Side-chain swaps in a minibinder against a RuvC-like resolvase

A tryptophan on a strand of the RuvC-like resolvase is the landmark of this site, where strand residues and a neighbouring helix form a largely nonpolar surface. An 84-residue minibinder lays its third helix across it.

Target sequence: MPLKPVELITEPTYTAMRFDGTVGSATDVAWAVQAGLASRLLVRADIEAFQEGNNAPEWRMTLRRPDDVEVEIYAGYWIVAWSTGLIEGYDDASYRAKFTLPEGEE

Starting binder: MKKREHPYDPEEGGVEKDFEKIVEEVFEEYKKNPMSEEEAKKKLRKKLKEFAAENYNSEYEYPLGFLINAYISLLELKIKNLNQ

In silico complex, binder last:
Amino acid sequence: MPLKPVELITEPTYTAMRFDGTVGSATDVAWAVQAGLASRLLVRADIEAFQEGNNAPEWRMTLRRPDDVEVEIYAGYWIVAWSTGLIEGYDDASYRAKFTLPEGEE
Amino acid sequence: MKKREHPYDPEEGGVEKDFEKIVEEVFEEYKKNPMSEEEAKKKLRKKLKEFAAENYNSEYEYPLGFLINAYISLLELKIKNLNQ
């Protein structure tokens, strides 16, 4: 039986937030995780100090999904949540290639 | 001390300023005394939890716990850099 074209009755929707590498931005992500979006979407979310070579320390987040996929979020990355419950991470270029900017972002 | 409405206040510095100060206190103690990294991390976690309980409403428990783990990792990095 061949594959036949079909269409979704309802398109999935997306929400996104940017992690700017600061503790304040990480707090906003922690609230998003707590506010129920992530109660079933993530098993774990961590932030840790990260240092590459002689650069100043930076904050990095690691998100672990129920399917054991780990997503690393660096400064400037985007966190995208699908209306279906999936969470993904994108670097800035990849995000801009696929999604519009949220209101007030540049 | 009066409890704050939220952990982050962009005009007053918020939790990051408070937690950074406590990290520095524990790191200086680590440098001056015979203690293991694990003992230092345990002491830091206790101090951050006590500070958070005294200064922030319990509704912030999850975001504060998340940030406590972040500042434990900062101490780990400072100790790693010291021992290089």

All structures and outcomes here come from computer prediction, and none from experiment. Each variant is built on and compared with the incumbent, the best design so far.

1. What happens when the binder takes E59M, Y62L, F66L and S73M together? The set is predicted to weaken binding greatly. In the starting binder, Glu59 grazes the target's Trp31, Tyr62 meets its Ala30 and Gln34, Phe66 bridges its helix and strands, and Ser73 hydrogen-bonds to its Ala49 backbone. The variant has no reliable pose. Losing both rings and the serine hydroxyl may explain this, but no swap can be singled out.

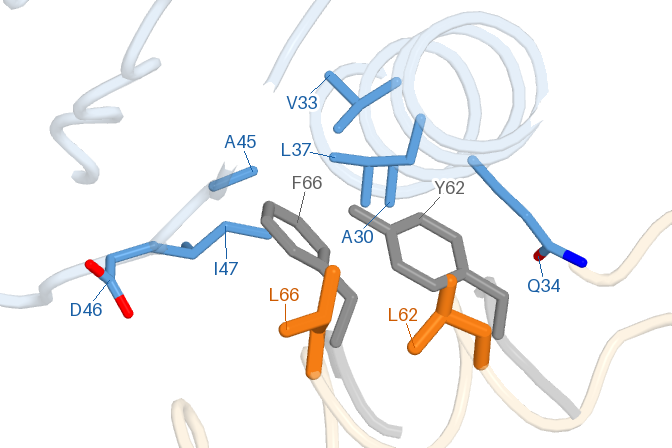
F66L and Y62L, with old side chains gray and new ones orange, near target residues in blue, including Ala30, Gln34 and Ile47. Here and below, any dashes link polar atoms that lie close in one sampled model; only those that persist from model to model count as bonds in the text.

2. How does Y62T fare, early in the third helix? Predicted binding is about the same, and the incumbent stays. Threonine only brushes target Gln34, and binder Phe66 loses touch with target Met61. The tyrosine's packing on target Ala30 and Gln34 apparently adds little.

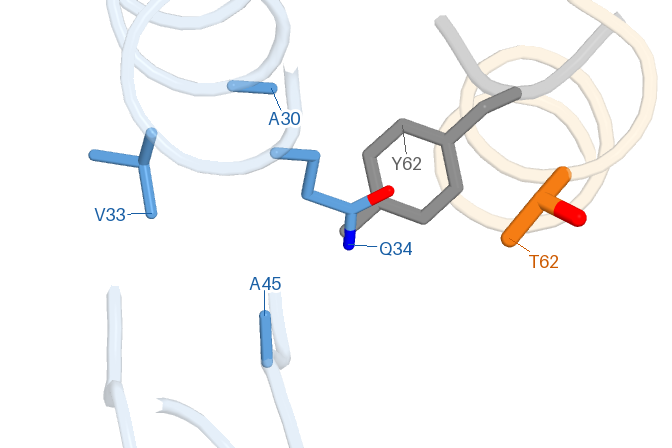
Y62T beside target Ala30, Val33, Gln34 and Ala45.

3. What about E59D, L67H, Y71R and L74V? They are predicted to weaken binding sharply, leaving no trustworthy pose. Binder Glu59 is peripheral, but Leu67, Tyr71 and Leu74 together cover target Val23, Ala49 and Trp59. Polar, charged or shorter replacements probably suit that greasy patch poorly.

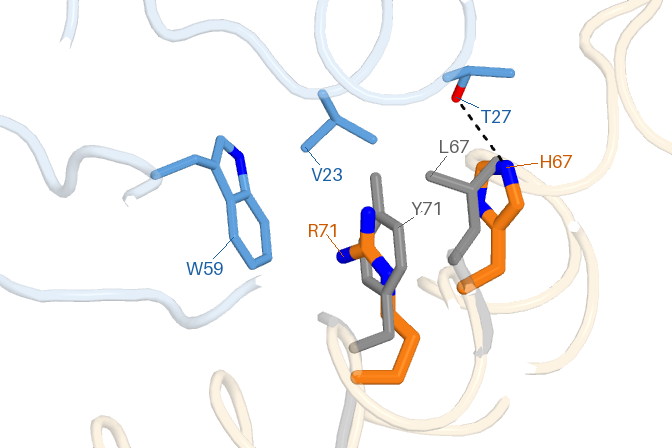
L67H and Y71R with target Val23, Thr27 and Trp59.

4. What does Y71S do alone? It is predicted to weaken binding. The tyrosine rests against target Val23 and Trp59, whereas the serine variant cannot be placed with confidence. Serine is likely too small to replace the ring's packing.

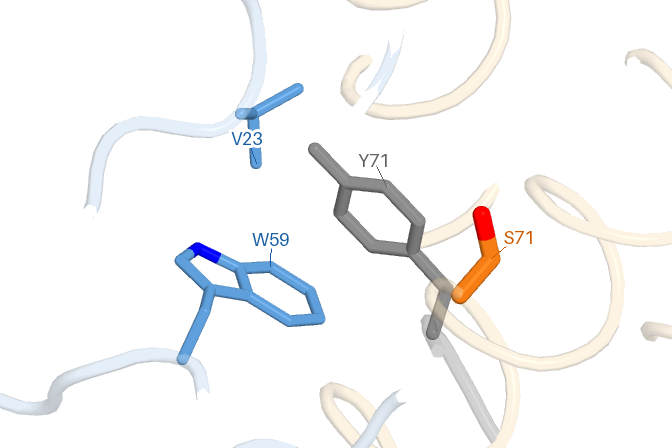
Y71S next to target Val23 and Trp59.

5. How do Y8N, F66Y, S73R and L74V combine? Together they are predicted to weaken binding greatly, and no dependable pose emerges. The swaps alter the binder's Tyr8 loop contact with target Gly24 and three helix contacts. An added hydroxyl may fit badly near target Ile47 and Met61, and arginine may not reproduce serine's backbone bond, but these effects are not separated.

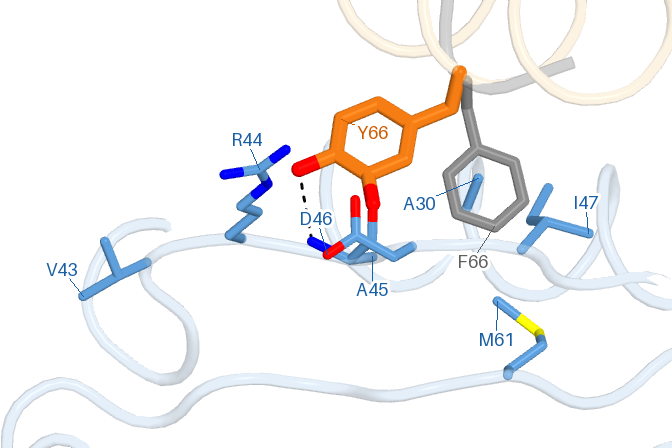
F66Y among target residues including Ala30, Ala45, Ile47 and Met61.

6. What comes of the loop swap E11S? It is predicted to strengthen binding, and the variant becomes the incumbent. Neither glutamate nor serine holds a steady target contact in this comparison, so the contacts do not explain the gain.

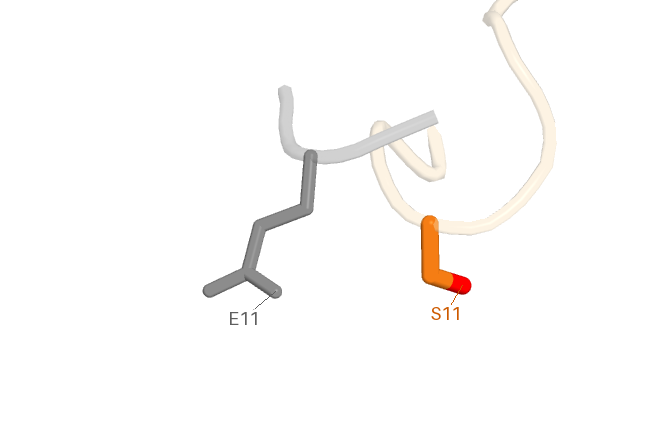
E11S, with the old binder laid onto the new pose and no target residue close enough to draw.

7. What follows from Y62R, L67I, Y71F and S73P? This group is predicted to weaken binding severely, and its placement is uncertain. All four sit in the binder's third helix, facing target residues that include Gln34, Val23, Trp59 and Ala49. Proline is a plausible culprit, since it disrupts helices and lacks serine's hydroxyl, though the others may contribute.

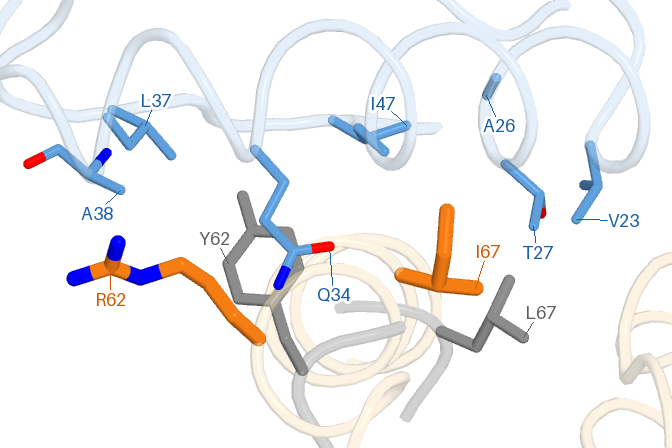
Y62R and L67I near target residues including Val23, Thr27, Gln34 and Leu37.

8. Where do L67E and L77I leave the design? Predicted binding is essentially unchanged, and neither swap is kept. Where binder Leu67 only skims target Val23 and Thr27, glutamate packs against the first and hydrogen-bonds to the second. Binder Ile77 keeps leucine's contacts and adds target Phe50, while binder Glu16 gains bonds to the target backbone. The cost of drawing a carboxylate out of water may offset these additions.

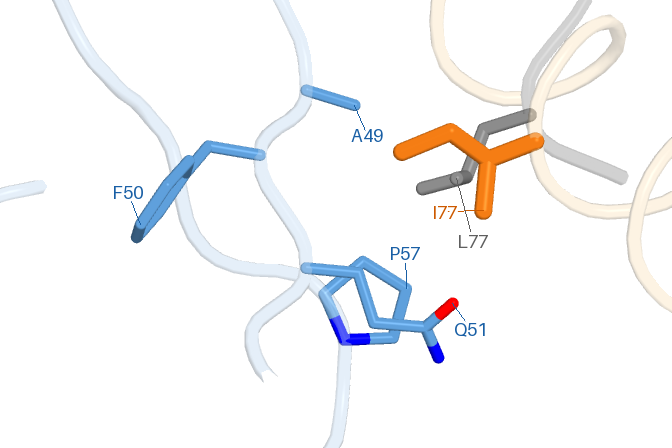
L77I against target Ala49, Phe50, Gln51 and Pro57.

9. What is the effect of L74Q? The swap is predicted to weaken binding. Leucine sits against target Ala49, while glutamine barely reaches Ala49 and Trp59. Binder Phe66 and Leu77 also lose target Ala26 and Ala49, respectively. A polar amide seems a poor match for this nonpolar spot.

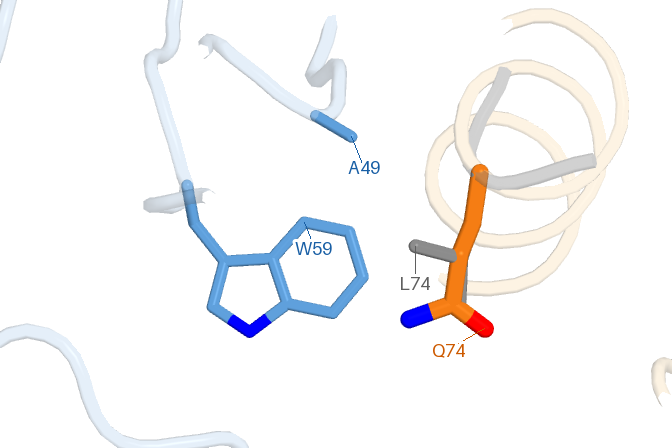
L74Q beside target Ala49 and Trp59.

10. How does the pair F66Y and S73L perform? It is predicted to weaken binding greatly, with no credible pose. Tyrosine brings a hydroxyl to the mostly nonpolar surroundings of binder Phe66, and leucine removes the hydroxyl suited to bonding with the target's Ala49 backbone. Either could be responsible.

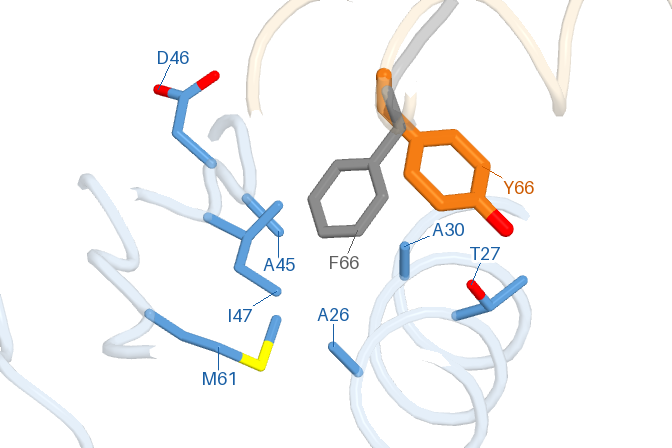
F66Y, with the variant laid onto the earlier design's pose, near target residues including Ala26, Ala30, Ile47 and Met61.

11. And E16D, Y71A, S73I and N81K? These are predicted to weaken binding by a wide margin. In the incumbent, Glu16 on the first helix touches target Val23, Tyr71 covers target Val23 and Trp59, and Ser73 and Asn81 hydrogen-bond to target Ala49 and Gln51. The variant's pose is unresolved, perhaps because packing and polar anchors are disturbed at once.

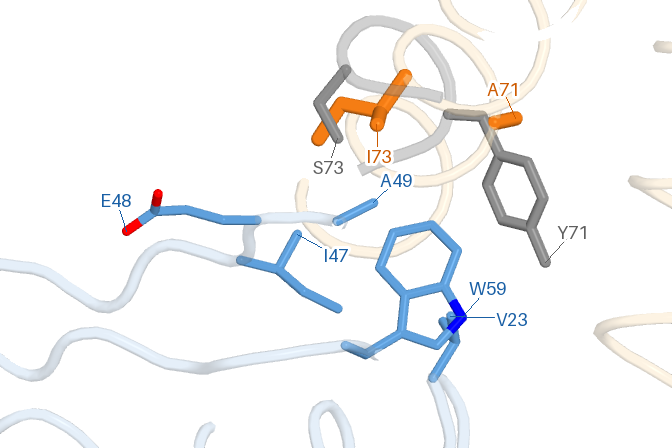
S73I and Y71A with target Val23, Ile47, Glu48, Ala49 and Trp59.

12. What do Y62W and A70G bring? The pair is predicted to strengthen binding, and both pass into the incumbent. Tryptophan meets target Ala30 and Gln34, as tyrosine does. Alanine packs against target Ile47 and Trp59, which glycine touches only lightly. Removing the methyl may let the helix approach the strand, or the larger ring may cover more surface; neither swap is tested alone.

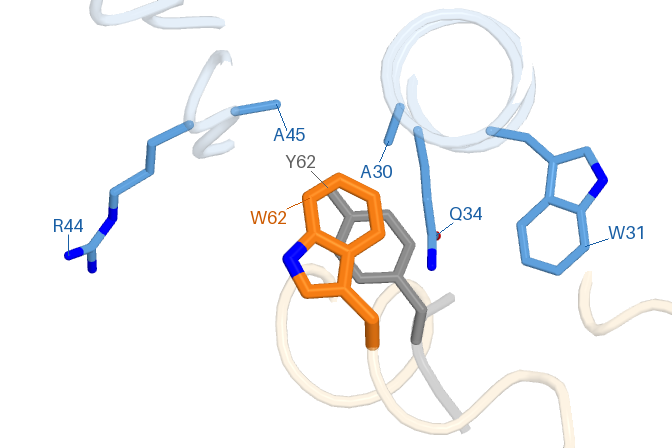
Y62W near target residues including Ala30, Trp31 and Gln34.

13. What does S73D do by itself? It is predicted to weaken binding greatly. Aspartate still lies against target Glu48, but it puts like charges side by side and loses serine's hydrogen bond to the target's Ala49 backbone. Repulsion and the missing bond probably outweigh the packing gained elsewhere.

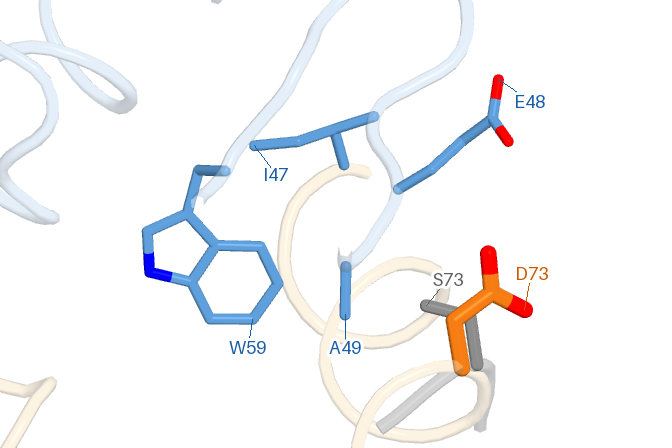
S73D beside target Ile47, Glu48, Ala49 and Trp59.

14. How does the binder respond to S58P, W62F, N69L and L82A? The combination is predicted to strengthen binding and becomes the incumbent. Binder Phe62 keeps target Ala30 and Gln34 and adds the nonpolar Val33 and Leu37. Binder Leu69, like the asparagine it replaces, only skims the strand, and positions 58 and 82 have no steady contact before or after. Binder Gly70 gains a backbone-to-backbone hydrogen bond with target Ile47, although a few packing contacts elsewhere disappear. A better-seated helix is a reasonable inference, with credit belonging to the set.

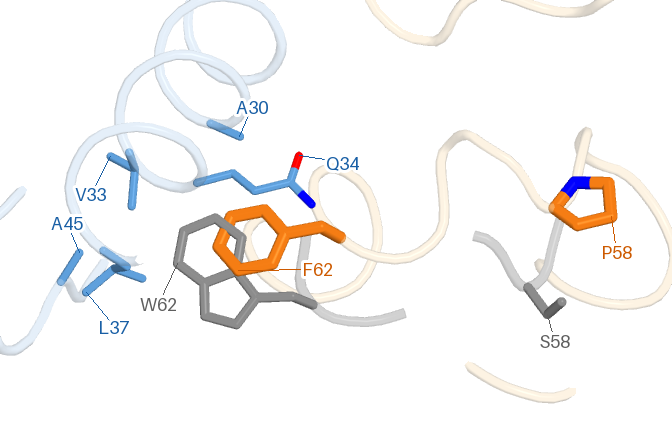
W62F and S58P, with target Ala30, Val33, Gln34, Leu37 and Ala45.

15. What results from D9K, S11R, F62R and L77F? They are predicted to weaken binding sharply. Binder Arg62 keeps only target Gln34, and Phe77 trades target Gln51 and Pro57 for Phe50. Binder Ser11, which by now touches target Thr27, loses that contact as arginine, while position 9 still has no steady partner. The hydrogen bonds to target Ile47 and Gln51 also vanish, suggesting a poorer fit along the helix.

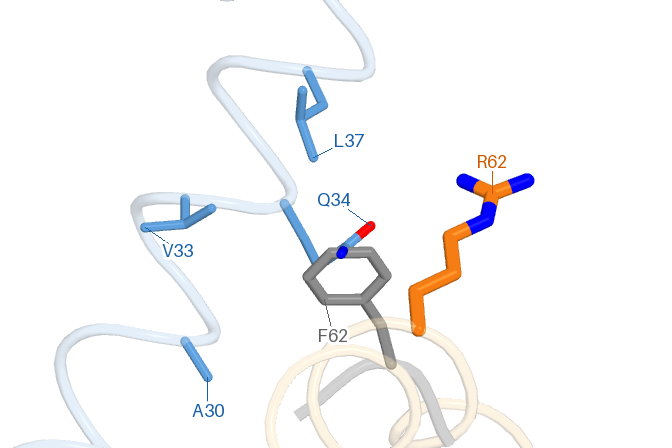
F62R facing target Ala30, Val33, Gln34 and Leu37.

16. What happens with Y71G? Glycine here is predicted to weaken binding greatly. With the ring gone, contact with target Trp59 becomes faint and the pose shifts. Binder Leu67 leaves target Val23 and Ala26, and binder Gly70 loses its bond to target Ile47. Together with Y71S, this suggests that the ring helps position the whole helix.

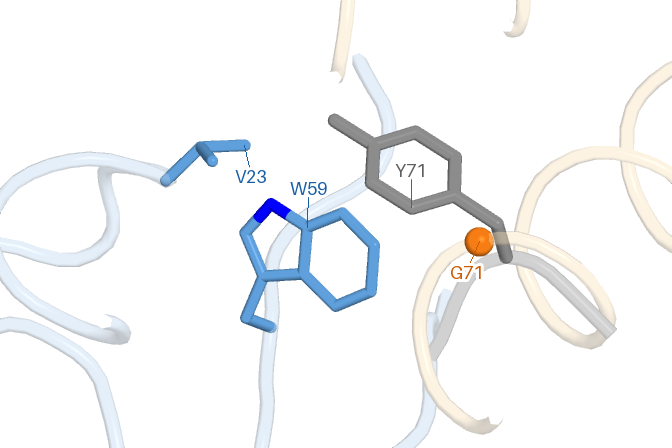
Y71G next to target Val23 and Trp59.

17. How do E16I, Y60R, F62Y and S73D fare? The set is predicted to weaken binding severely and yields no reliable pose. The first three alter contacts with the target's Val23, Trp31 and the patch around Val33. S73D is already costly alone in an earlier incumbent and may suffice here, so the other swaps cannot be judged.

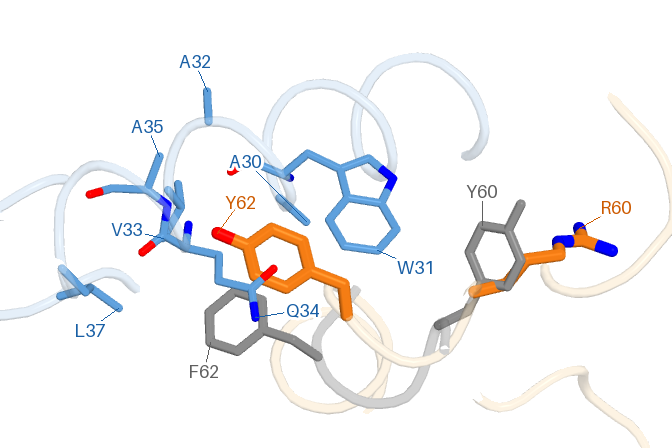
F62Y and Y60R, with the variant laid onto the earlier design's pose, near target residues including Trp31, Val33, Gln34 and Leu37.

The best design overall is variant 14, which carries E11S, S58P, Y62F, N69L, A70G and L82A. It has a confidently modelled interface and is predicted to bind far more strongly than the starting binder.

Final binder: MKKREHPYDPSEGGVEKDFEKIVEEVFEEYKKNPMSEEEAKKKLRKKLKEFAAENYNPEYEFPLGFLILGYISLLELKIKNANQ

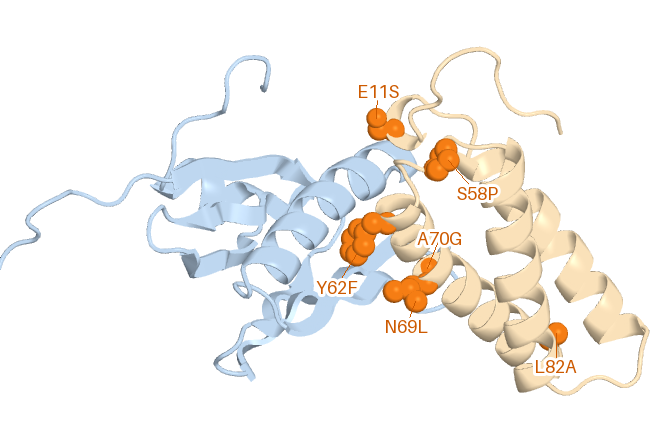
The whole final complex, with the target pale blue, the binder pale orange and side chains that differ from the start as orange spheres.

What does this target want from a binder? The predictions favor a helix with a nonpolar face, secured by hydrogen bonds. Single swaps give the clearest evidence: a large ring at binder position 71 against target Trp59, serine at 73 bonding to the target's Ala49 backbone, and nonpolar leucine at 74. Support is less direct for binder Phe62 against target Val33 and Leu37, Phe66 between the target's helix and strands, Gly70 close to target Ile47, and Leu77 and Asn81 at target Gln51. The predictions disfavor a tiny side chain at binder position 71, a negative charge at 73 beside target Glu48, and a polar amide at 74. Combinations that replace Phe66, enlarge Ser73 or put arginine at 62 also fare poorly.